# Substitutions in a minibinder against a Chloroflexota DUF3291 protein

The target is a DUF3291 domain-containing protein from a Chloroflexota bacterium, and the sequence used may represent one domain of it.

Target sequence: MTPYWFSKKLPASRHGIENAIRLAFWAHGFGETYFTCVEPEPPIRCTGLWKSTTAFQVEWTPSDYFLLTMKEPNKDVLEAFERVLGHHALAAYRNAQGDVVVEWRAKNPDERWSELEKSGVTDLERLS

Starting binder, a 93-residue minibinder: SKTPLEKVIEIGEKALERVSKVKDPEEGIRILFSAFPEIFEYISEANFSQLKRLLKKAGVPNTIKNLEGYINLLRVMLEIIKENPELVGEPQN

In silico complex, binder last:
């Protein structure tokens, strides 16, 4: 399945994607979810809050990759992003701060997997 | 040329039509989630907040776990937009 943001002919704007993510979180019972984004151009980086207490970060470049970073794994947050992105994540691993990173790739997932294996990240798991 | 409102209604109705032909509920949900970002290009952040309030007032639940729920969400959303066309305008970014 081609990722949703890769397969669309219309430009995937930051505004449209942010609203789709807010809707997905609302539909998953998260209630009020807030995004604060710092870049209007790719890579787009946002910090999100769920129920005013659960923080997560996302970073994406349309037609390339999407990263979800969580201090604590949250299955419902992951499912919401899987529905927005239209694919299962490629990999999960821990970054230098020990946070969980979940990564989607639209291009060359096997090549990216090989890069991750060589990169020295910890707790690396292939998810698709 | 089509107005923003006409574009949004067409996007939503085409997605609902596509979903009616799918047997796998998860594929149906993915079809709907491919349509939402296209629709939301025409809705400002402030108007999206208002849309969410109107959806809640219309009784759309804040937890949706199946295809039938997402179909209902989109149908009610389109009716709200038809009744409140000011929610839709030219893309902001």
């Amino acid at each position: 399945m081609t990722p949703y943001w890769f397969s669309k002919k219309l430009p995937a704007s930051r505004h449209g994607i942010e609203n789709a993510i807010r809707l997905a979180f609302w539909a998953h019972g998260f209630g009020e979810t807030y995004f604060t984004c710092v870049e209007p151009e790719p890579p787009i980086r946002c910090t999100g809050l769920w129920k005013s207490t659960t923080a997560f970060q996302v970073e994406w470049t349309p037609s390339d990759y999407f990263l979800l970073t969580m201090k604590e794994p949250n299955k419902d947050v992951l499912e919401a992003f899987e529905r927005v992105l239209g694919h299962h994540a490629l990999a999960a691993y821990r970054n230098a701060q020990g946070d969980v990173v979940v990564e989607w790739r639209a291009k060359n997932p096997d090549e990216r997997w090989s890069e991750l294996e060589k990169s020295g990240v910890t707790d690396l798991e292939r998810l698709s | 040329s089509k107005t923003p409102l006409e574009k949004v209604i067409e996007i939503g109705e085409k997605a609902l039509e596509r979903v009616s032909k799918v047997k796998d509920p998860e594929e149906g949900i993915r079809i709907l989630f491919s349509a939402f970002p296209e629709i939301f290009e025409y809705i400002s952040e402030a108007n999206f907040s208002q849309l969410k309030r109107l959806l809640k007032k219309a009784g759309v639940p804040n937890t949706i776990k199946n295809l039938e729920g997402y179909i209902n969400l989109l149908r009610v959303m389109l009716e709200i937009i038809k009744e409140n066309p000011e929610l839709v305008g030219e893309p902001q970014n």

The site centres on the target's helical stretch from R14 to H28, flanked by loop residues S13 and G29, and extends to R83 and V84 on another helix. All structures and all gains, losses and neutral effects reported here are computed estimates, not measurements. Each trial is made on, and compared with, the best design so far, called the incumbent.

## Trial 1: F48→L

With F48→L, the binder is predicted to bind the target more avidly. In binder helix 3, F48 rests against target N19 and L23. Leucine keeps N19 and exchanges L23 for R22, while binder K52 gains contact with target W26. The smaller side chain may let this helix settle more closely. The variant becomes the incumbent.

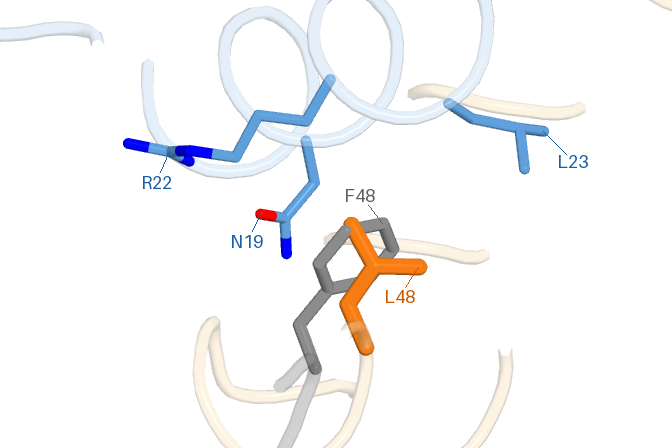
F48→L with target N19, R22 and L23; in close-ups the old side chain is gray, the new one orange and target residues blue. The close-ups each come from a single predicted structure, whose polar contacts are dashed; a bond that most other predictions lack is treated as absent in the text.

## Trial 2: F33→Y

Predicted binding under F33→Y is impaired. F33, in binder helix 2, lies against target A24, R83 and V84. Tyrosine retains only A24, and binder R30 loses target G86. The added hydroxyl probably fits poorly in this largely nonpolar recess. F33 stays.

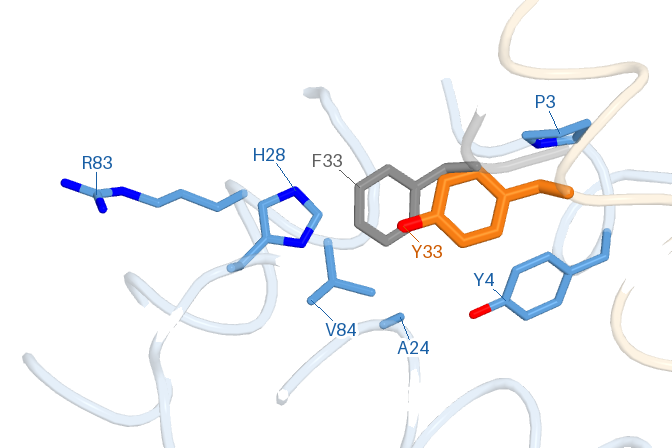
F33→Y with target residues including A24, R83 and V84.

## Trial 3: F40→H

The short version for F40→H: much worse binding is expected. F40, in helix 2, covers target N19, A20 and L23 and makes a backbone hydrogen bond to H15. The histidine variant yields no reliable model of the complex, which suggests that a smaller, polar ring cannot replace this hydrophobic cover. F40 is retained.

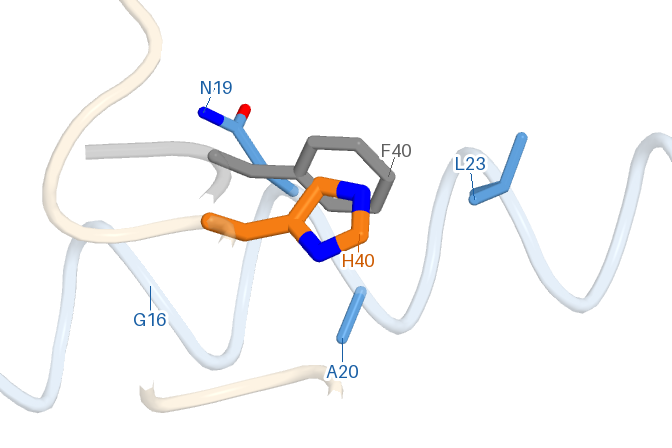
F40→H with target G16, N19, A20 and L23.

## Trial 4: E41→A and E45→Q

With E41→A and E45→Q together, the binder is expected to bind more avidly. In helix 2, alanine gives up the hydrogen bond from E41 to target S13 and only grazes that area. In helix 3, glutamine still leans on target R22, without the salt bridge.

Binder F40 gains contact with target G16 and shifts its backbone hydrogen bond from H15 to N19, and binder Q92 gains a backbone hydrogen bond to S13. This reseating may outweigh the lost interactions, though neither substitution can be credited alone. Both are carried forward.

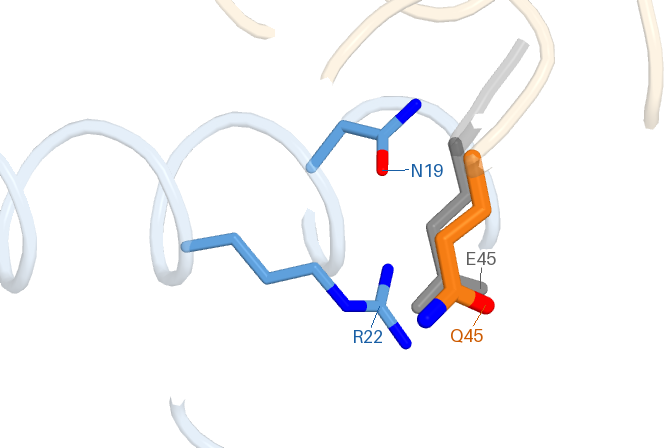
E45→Q with target N19 and R22.

## Trial 5: K65→Q

Modelled binding under K65→Q is impaired. Either residue at this binder loop position only brushes target R83, but binder I29 loses its contact with that arginine. The effect may be indirect, as the local contacts do not explain it. K65 stays.

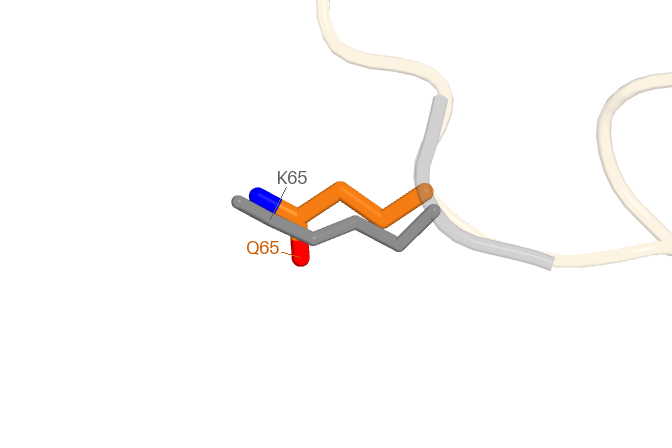
K65→Q, with no target residue close enough to be drawn.

## Trial 6: F36→P

For F36→P, the prediction is much worse binding. F36 presses on target L23 from helix 2, and the variant has no dependable bound arrangement. Proline removes the aromatic surface and, placed directly before binder P37, probably distorts the helix. The incumbent stands.

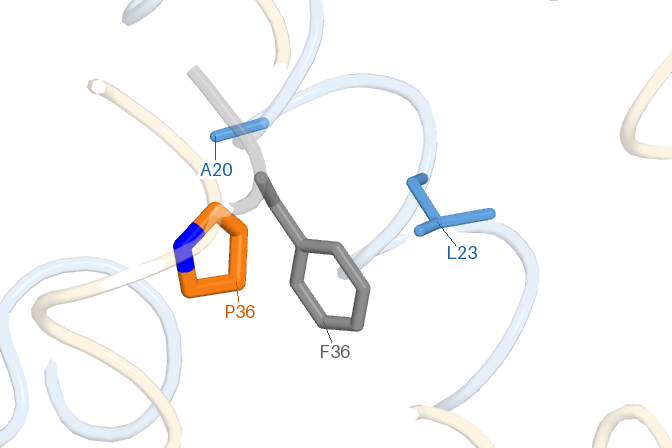
F36→P with target A20 and L23.

## Trial 7: K52→E

With K52→E, the binder is predicted to bind less avidly. K52, in helix 3, lies against target W26 and forms a salt bridge with target E32. Glutamate keeps W26 but pairs with R22, which loses contact with binder Q45. Binder E26 also gains a salt bridge to target R83. The new pairs apparently do not compensate for placing a negative charge near E32. K52 is kept.

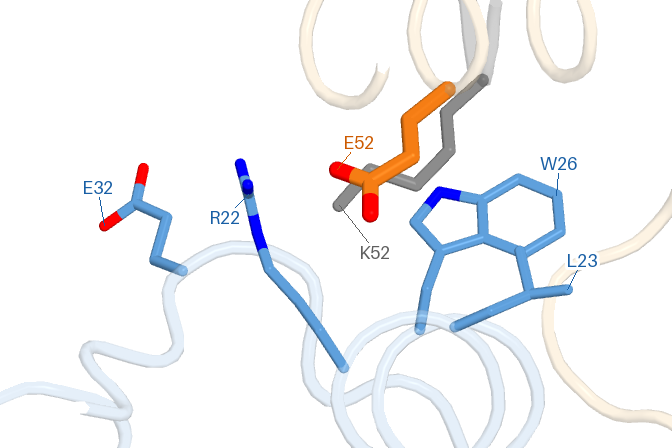
K52→E with target R22, L23, W26 and E32.

## Trial 8: F40→E and S49→T

Computed binding under F40→E with S49→T is severely impaired, and no credible complex emerges. In the incumbent, F40 covers target G16, N19, A20 and L23, whereas S49, in helix 3, hardly reaches E32. Burying a carboxylate in place of the ring is the likelier cause, although the two substitutions are not separated. Neither is adopted.

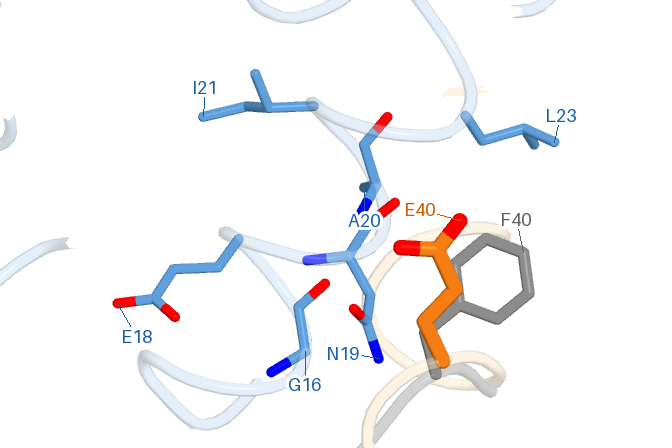
F40→E, with the variant laid onto the earlier design's pose, beside target residues including G16, N19, A20 and L23.

## Trial 9: I43→H

The short version for I43→H: worse binding is predicted. This residue, in the loop between helices 2 and 3, keeps its backbone hydrogen bonds to target H15 and N19. Binder T63 gains a backbone bond to target A27, but I29 loses R83 and F40 loses G16. Isoleucine may help position the neighbouring side chains, and it stays.

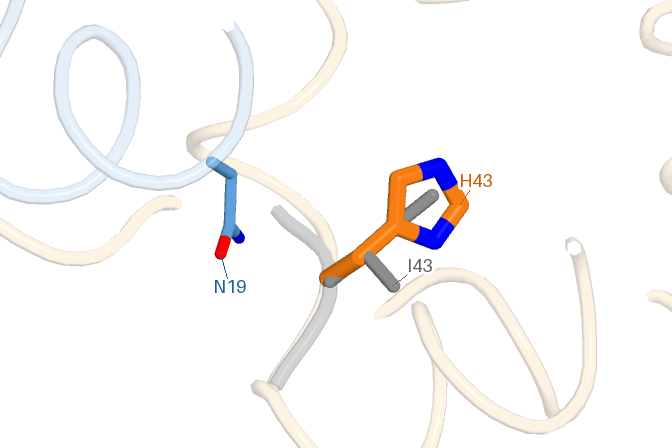
I43→H with target N19.

## Trial 10: P37→I

With P37→I, the binder is expected to bind more avidly. P37, in helix 2, contacts target I17 and A20. Isoleucine keeps I17 and trades A20 for Y4 and G16, while binder M77 comes to rest on target L23. The larger hydrophobic side chain plausibly fills this corner better, and removing proline may regularize the helix. The variant becomes the incumbent.

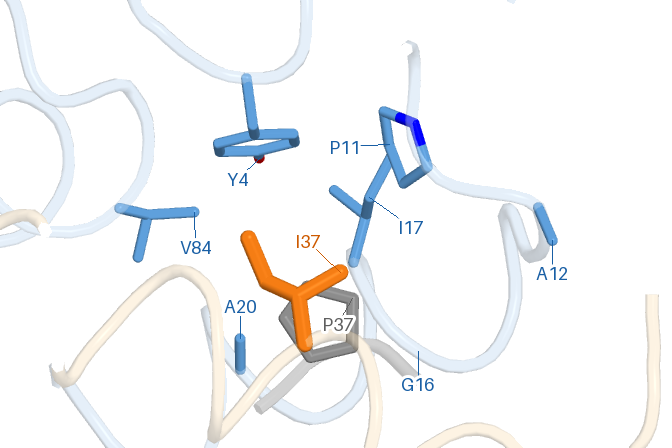
P37→I with target residues including Y4, G16, I17 and A20.

## Trial 11: F36→W

Predicted binding under F36→W is essentially preserved. Tryptophan meets target L23 as phenylalanine does, and binder L73 gains contact with target W26. The position seems to have room for a larger aromatic ring without benefiting from it. The incumbent keeps F36.

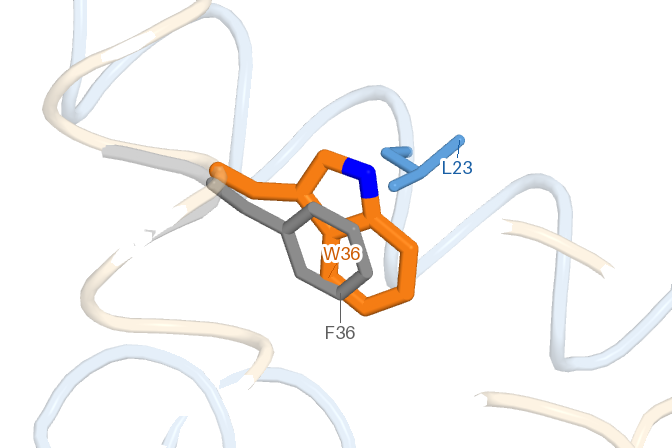
F36→W with target L23.

## Trial 12: L55→H

For L55→H, the prediction is much worse binding. Both side chains contact target W26 from helix 3. However, binder I37 loses target I17 and M77 loses L23, while E26 gains a salt bridge to R83. A polar ring beside W26 may unsettle packing across the interface. L55 stays.

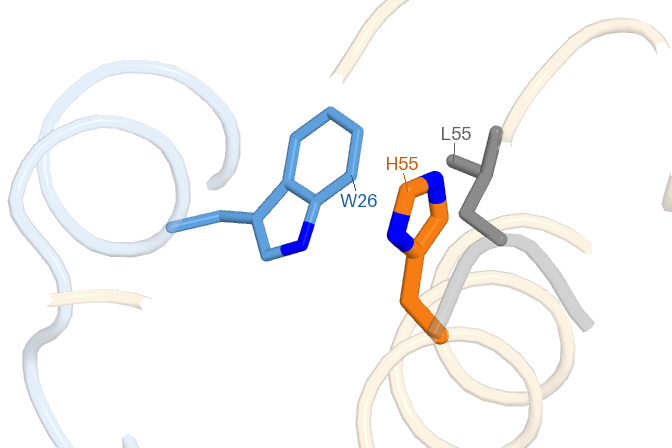
L55→H with target W26.

## Trial 13: F36→Y and N62→A

With F36→Y and N62→A, the binder is predicted to bind less avidly. Tyrosine still contacts target L23, and alanine, in the loop after helix 3, retains both the W26 contact and the backbone hydrogen bond to G29. Binder E38 gains target Y4, while M77 loses L23. These small shifts do not show which substitution is responsible, and neither is kept.

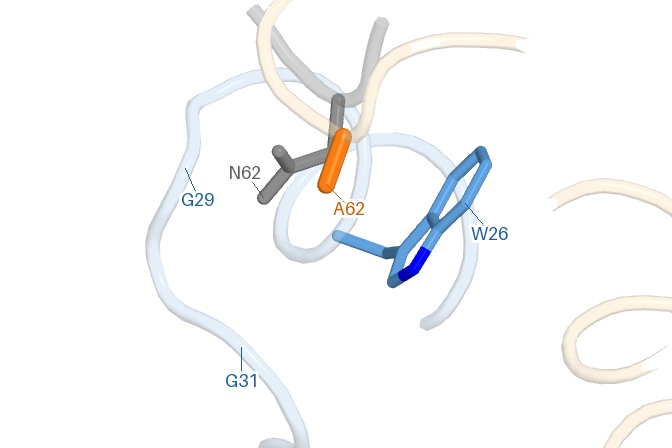
N62→A with target W26, G29 and G31.

## Trial 14: I64→Y

Modelled binding under I64→Y is severely impaired. Like isoleucine, tyrosine at this loop position sits against target A27 and shares a main-chain hydrogen bond with it. The unchanged contacts do not explain the loss, although the bulky ring may strain the loop. I64 stays.

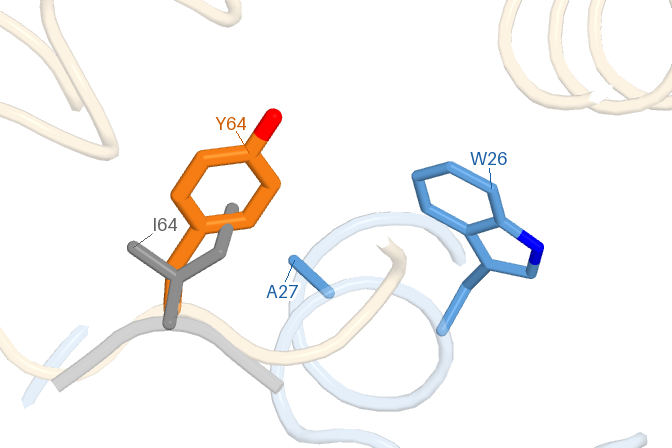
I64→Y with target W26 and A27.

## Trial 15: Y70→H

The short version for Y70→H: much worse binding is expected. Y70, in binder helix 4, rests on target A27, whereas histidine merely skims H28. Binder I29 also loses R83, M77 loses L23, and F40 loses its backbone hydrogen bond to N19. The larger ring appears to brace the wider interface, and Y70 is retained.

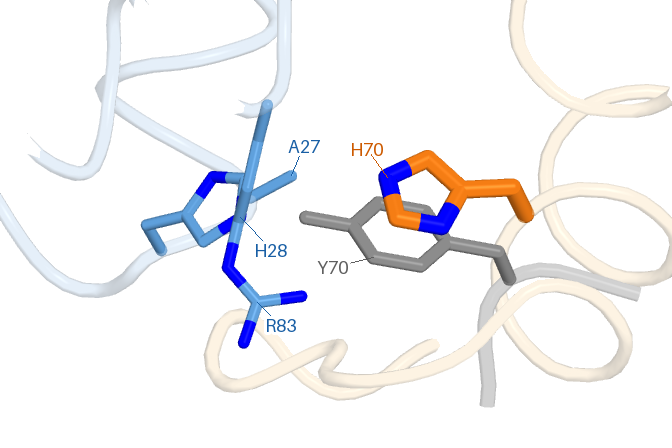
Y70→H with target A27, H28 and R83.

## Trial 16: Q45→E and K65→N

With Q45→E and K65→N, the binder is predicted to bind far less avidly. Glutamate turns the hydrogen bond from Q45 to target R22 back into a salt bridge, and asparagine, like lysine, scarcely reaches R83. Binder F40 loses G16 and M77 loses L23. Trials 4 and 5 make either substitution a plausible contributor, and the restored salt bridge does not rescue the pair. Both are discarded.

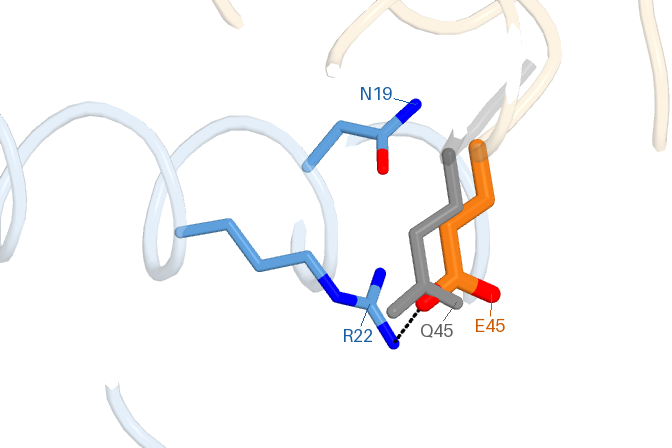
Q45→E with target N19 and R22.

## Trial 17: F36→N

Computed binding under F36→N is severely impaired. Asparagine makes only marginal contact with target L23. Binder K52 moves against that leucine, but I37 loses I17, Y70 loses A27, and F40 loses its backbone hydrogen bond to N19. Given the tolerance for tryptophan, the position appears to need a large nonpolar surface. F36 stays.

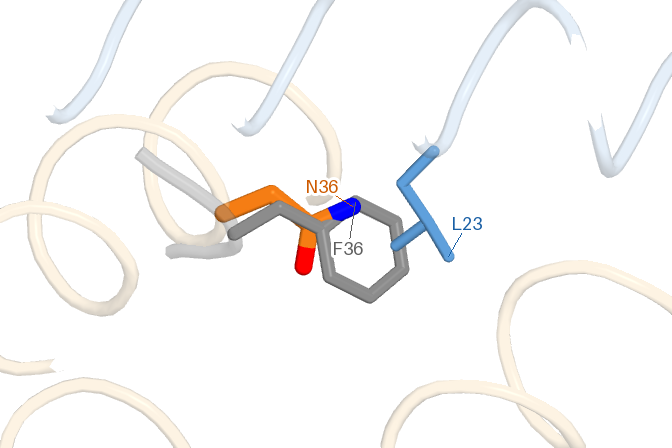
F36→N with target L23.

## Trial 18: I64→V

For I64→V, the prediction is much worse binding. Valine keeps the main-chain hydrogen bond with target A27 but no longer packs against it, and binder M77 loses L23. Since tyrosine also fares badly, the position seems to require a close match in size and shape. I64 is kept.

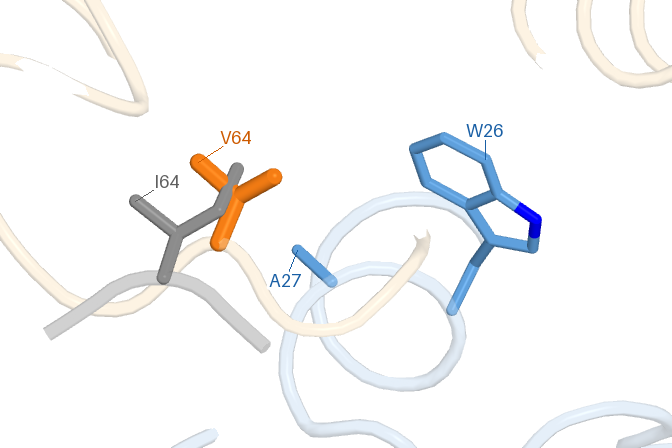
I64→V with target W26 and A27.

## Trial 19: F40→N

With F40→N, the binder is expected to bind far less avidly. Asparagine still contacts target G16 and N19 but loses A20, L23 and the backbone hydrogen bond to N19. As with histidine and glutamate, a polar side chain appears unable to cover this hydrophobic patch. The incumbent stands.

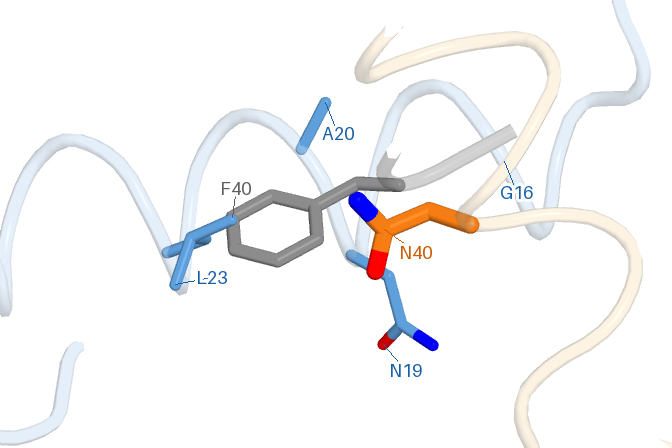
F40→N with target G16, N19, A20 and L23.

## The final design

The best design is the incumbent from trial 10, carrying P37→I, E41→A, E45→Q and F48→L. It is predicted to bind far better than the starting design, and its interface is modelled with confidence.

Final sequence: SKTPLEKVIEIGEKALERVSKVKDPEEGIRILFSAFIEIFAYISQANLSQLKRLLKKAGVPNTIKNLEGYINLLRVMLEIIKENPELVGEPQN

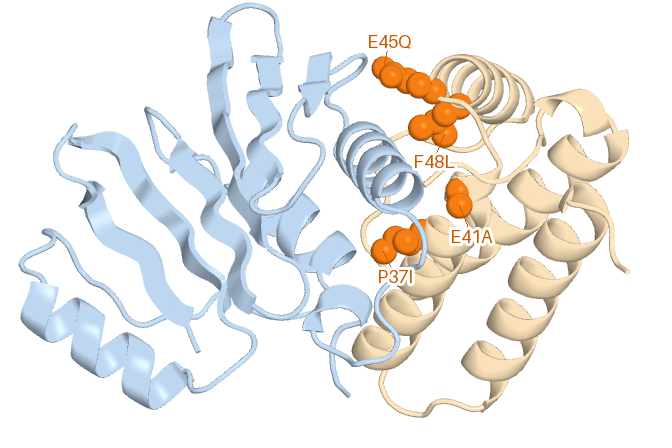
The final complex, with the target in pale blue, the binder in pale orange and side chains that differ from the start as orange spheres.

## What the target wants from a binder

The predictions favor hydrophobic coverage of the target helix from G16 to A27. On binder helix 2, this means phenylalanine at 40 over A20 and L23, phenylalanine or tryptophan at 36 against L23, phenylalanine at 33 between A24 and V84, and isoleucine at 37 toward Y4 and I17. They also favor L48 beside target N19 and R22, L55 and K52 at W26, and I64 and Y70 at A27.

Backbone hydrogen bonds from binder I43, N62 and I64 secure the edges of the modelled interface. Isoleucine at 43 and lysine at 65 are preferred although their side chains make little direct contact. Neutral residues at 41 and 45 are favored as a pair, and none of the variants that gain a salt bridge improves on its incumbent.

The predictions argue against polar replacements at 40, 55 and other hydrophobic contacts, proline or asparagine at 36, a hydroxyl on the ring at 33, histidine at 70, a negative charge at 52, and a larger or smaller side chain at 64.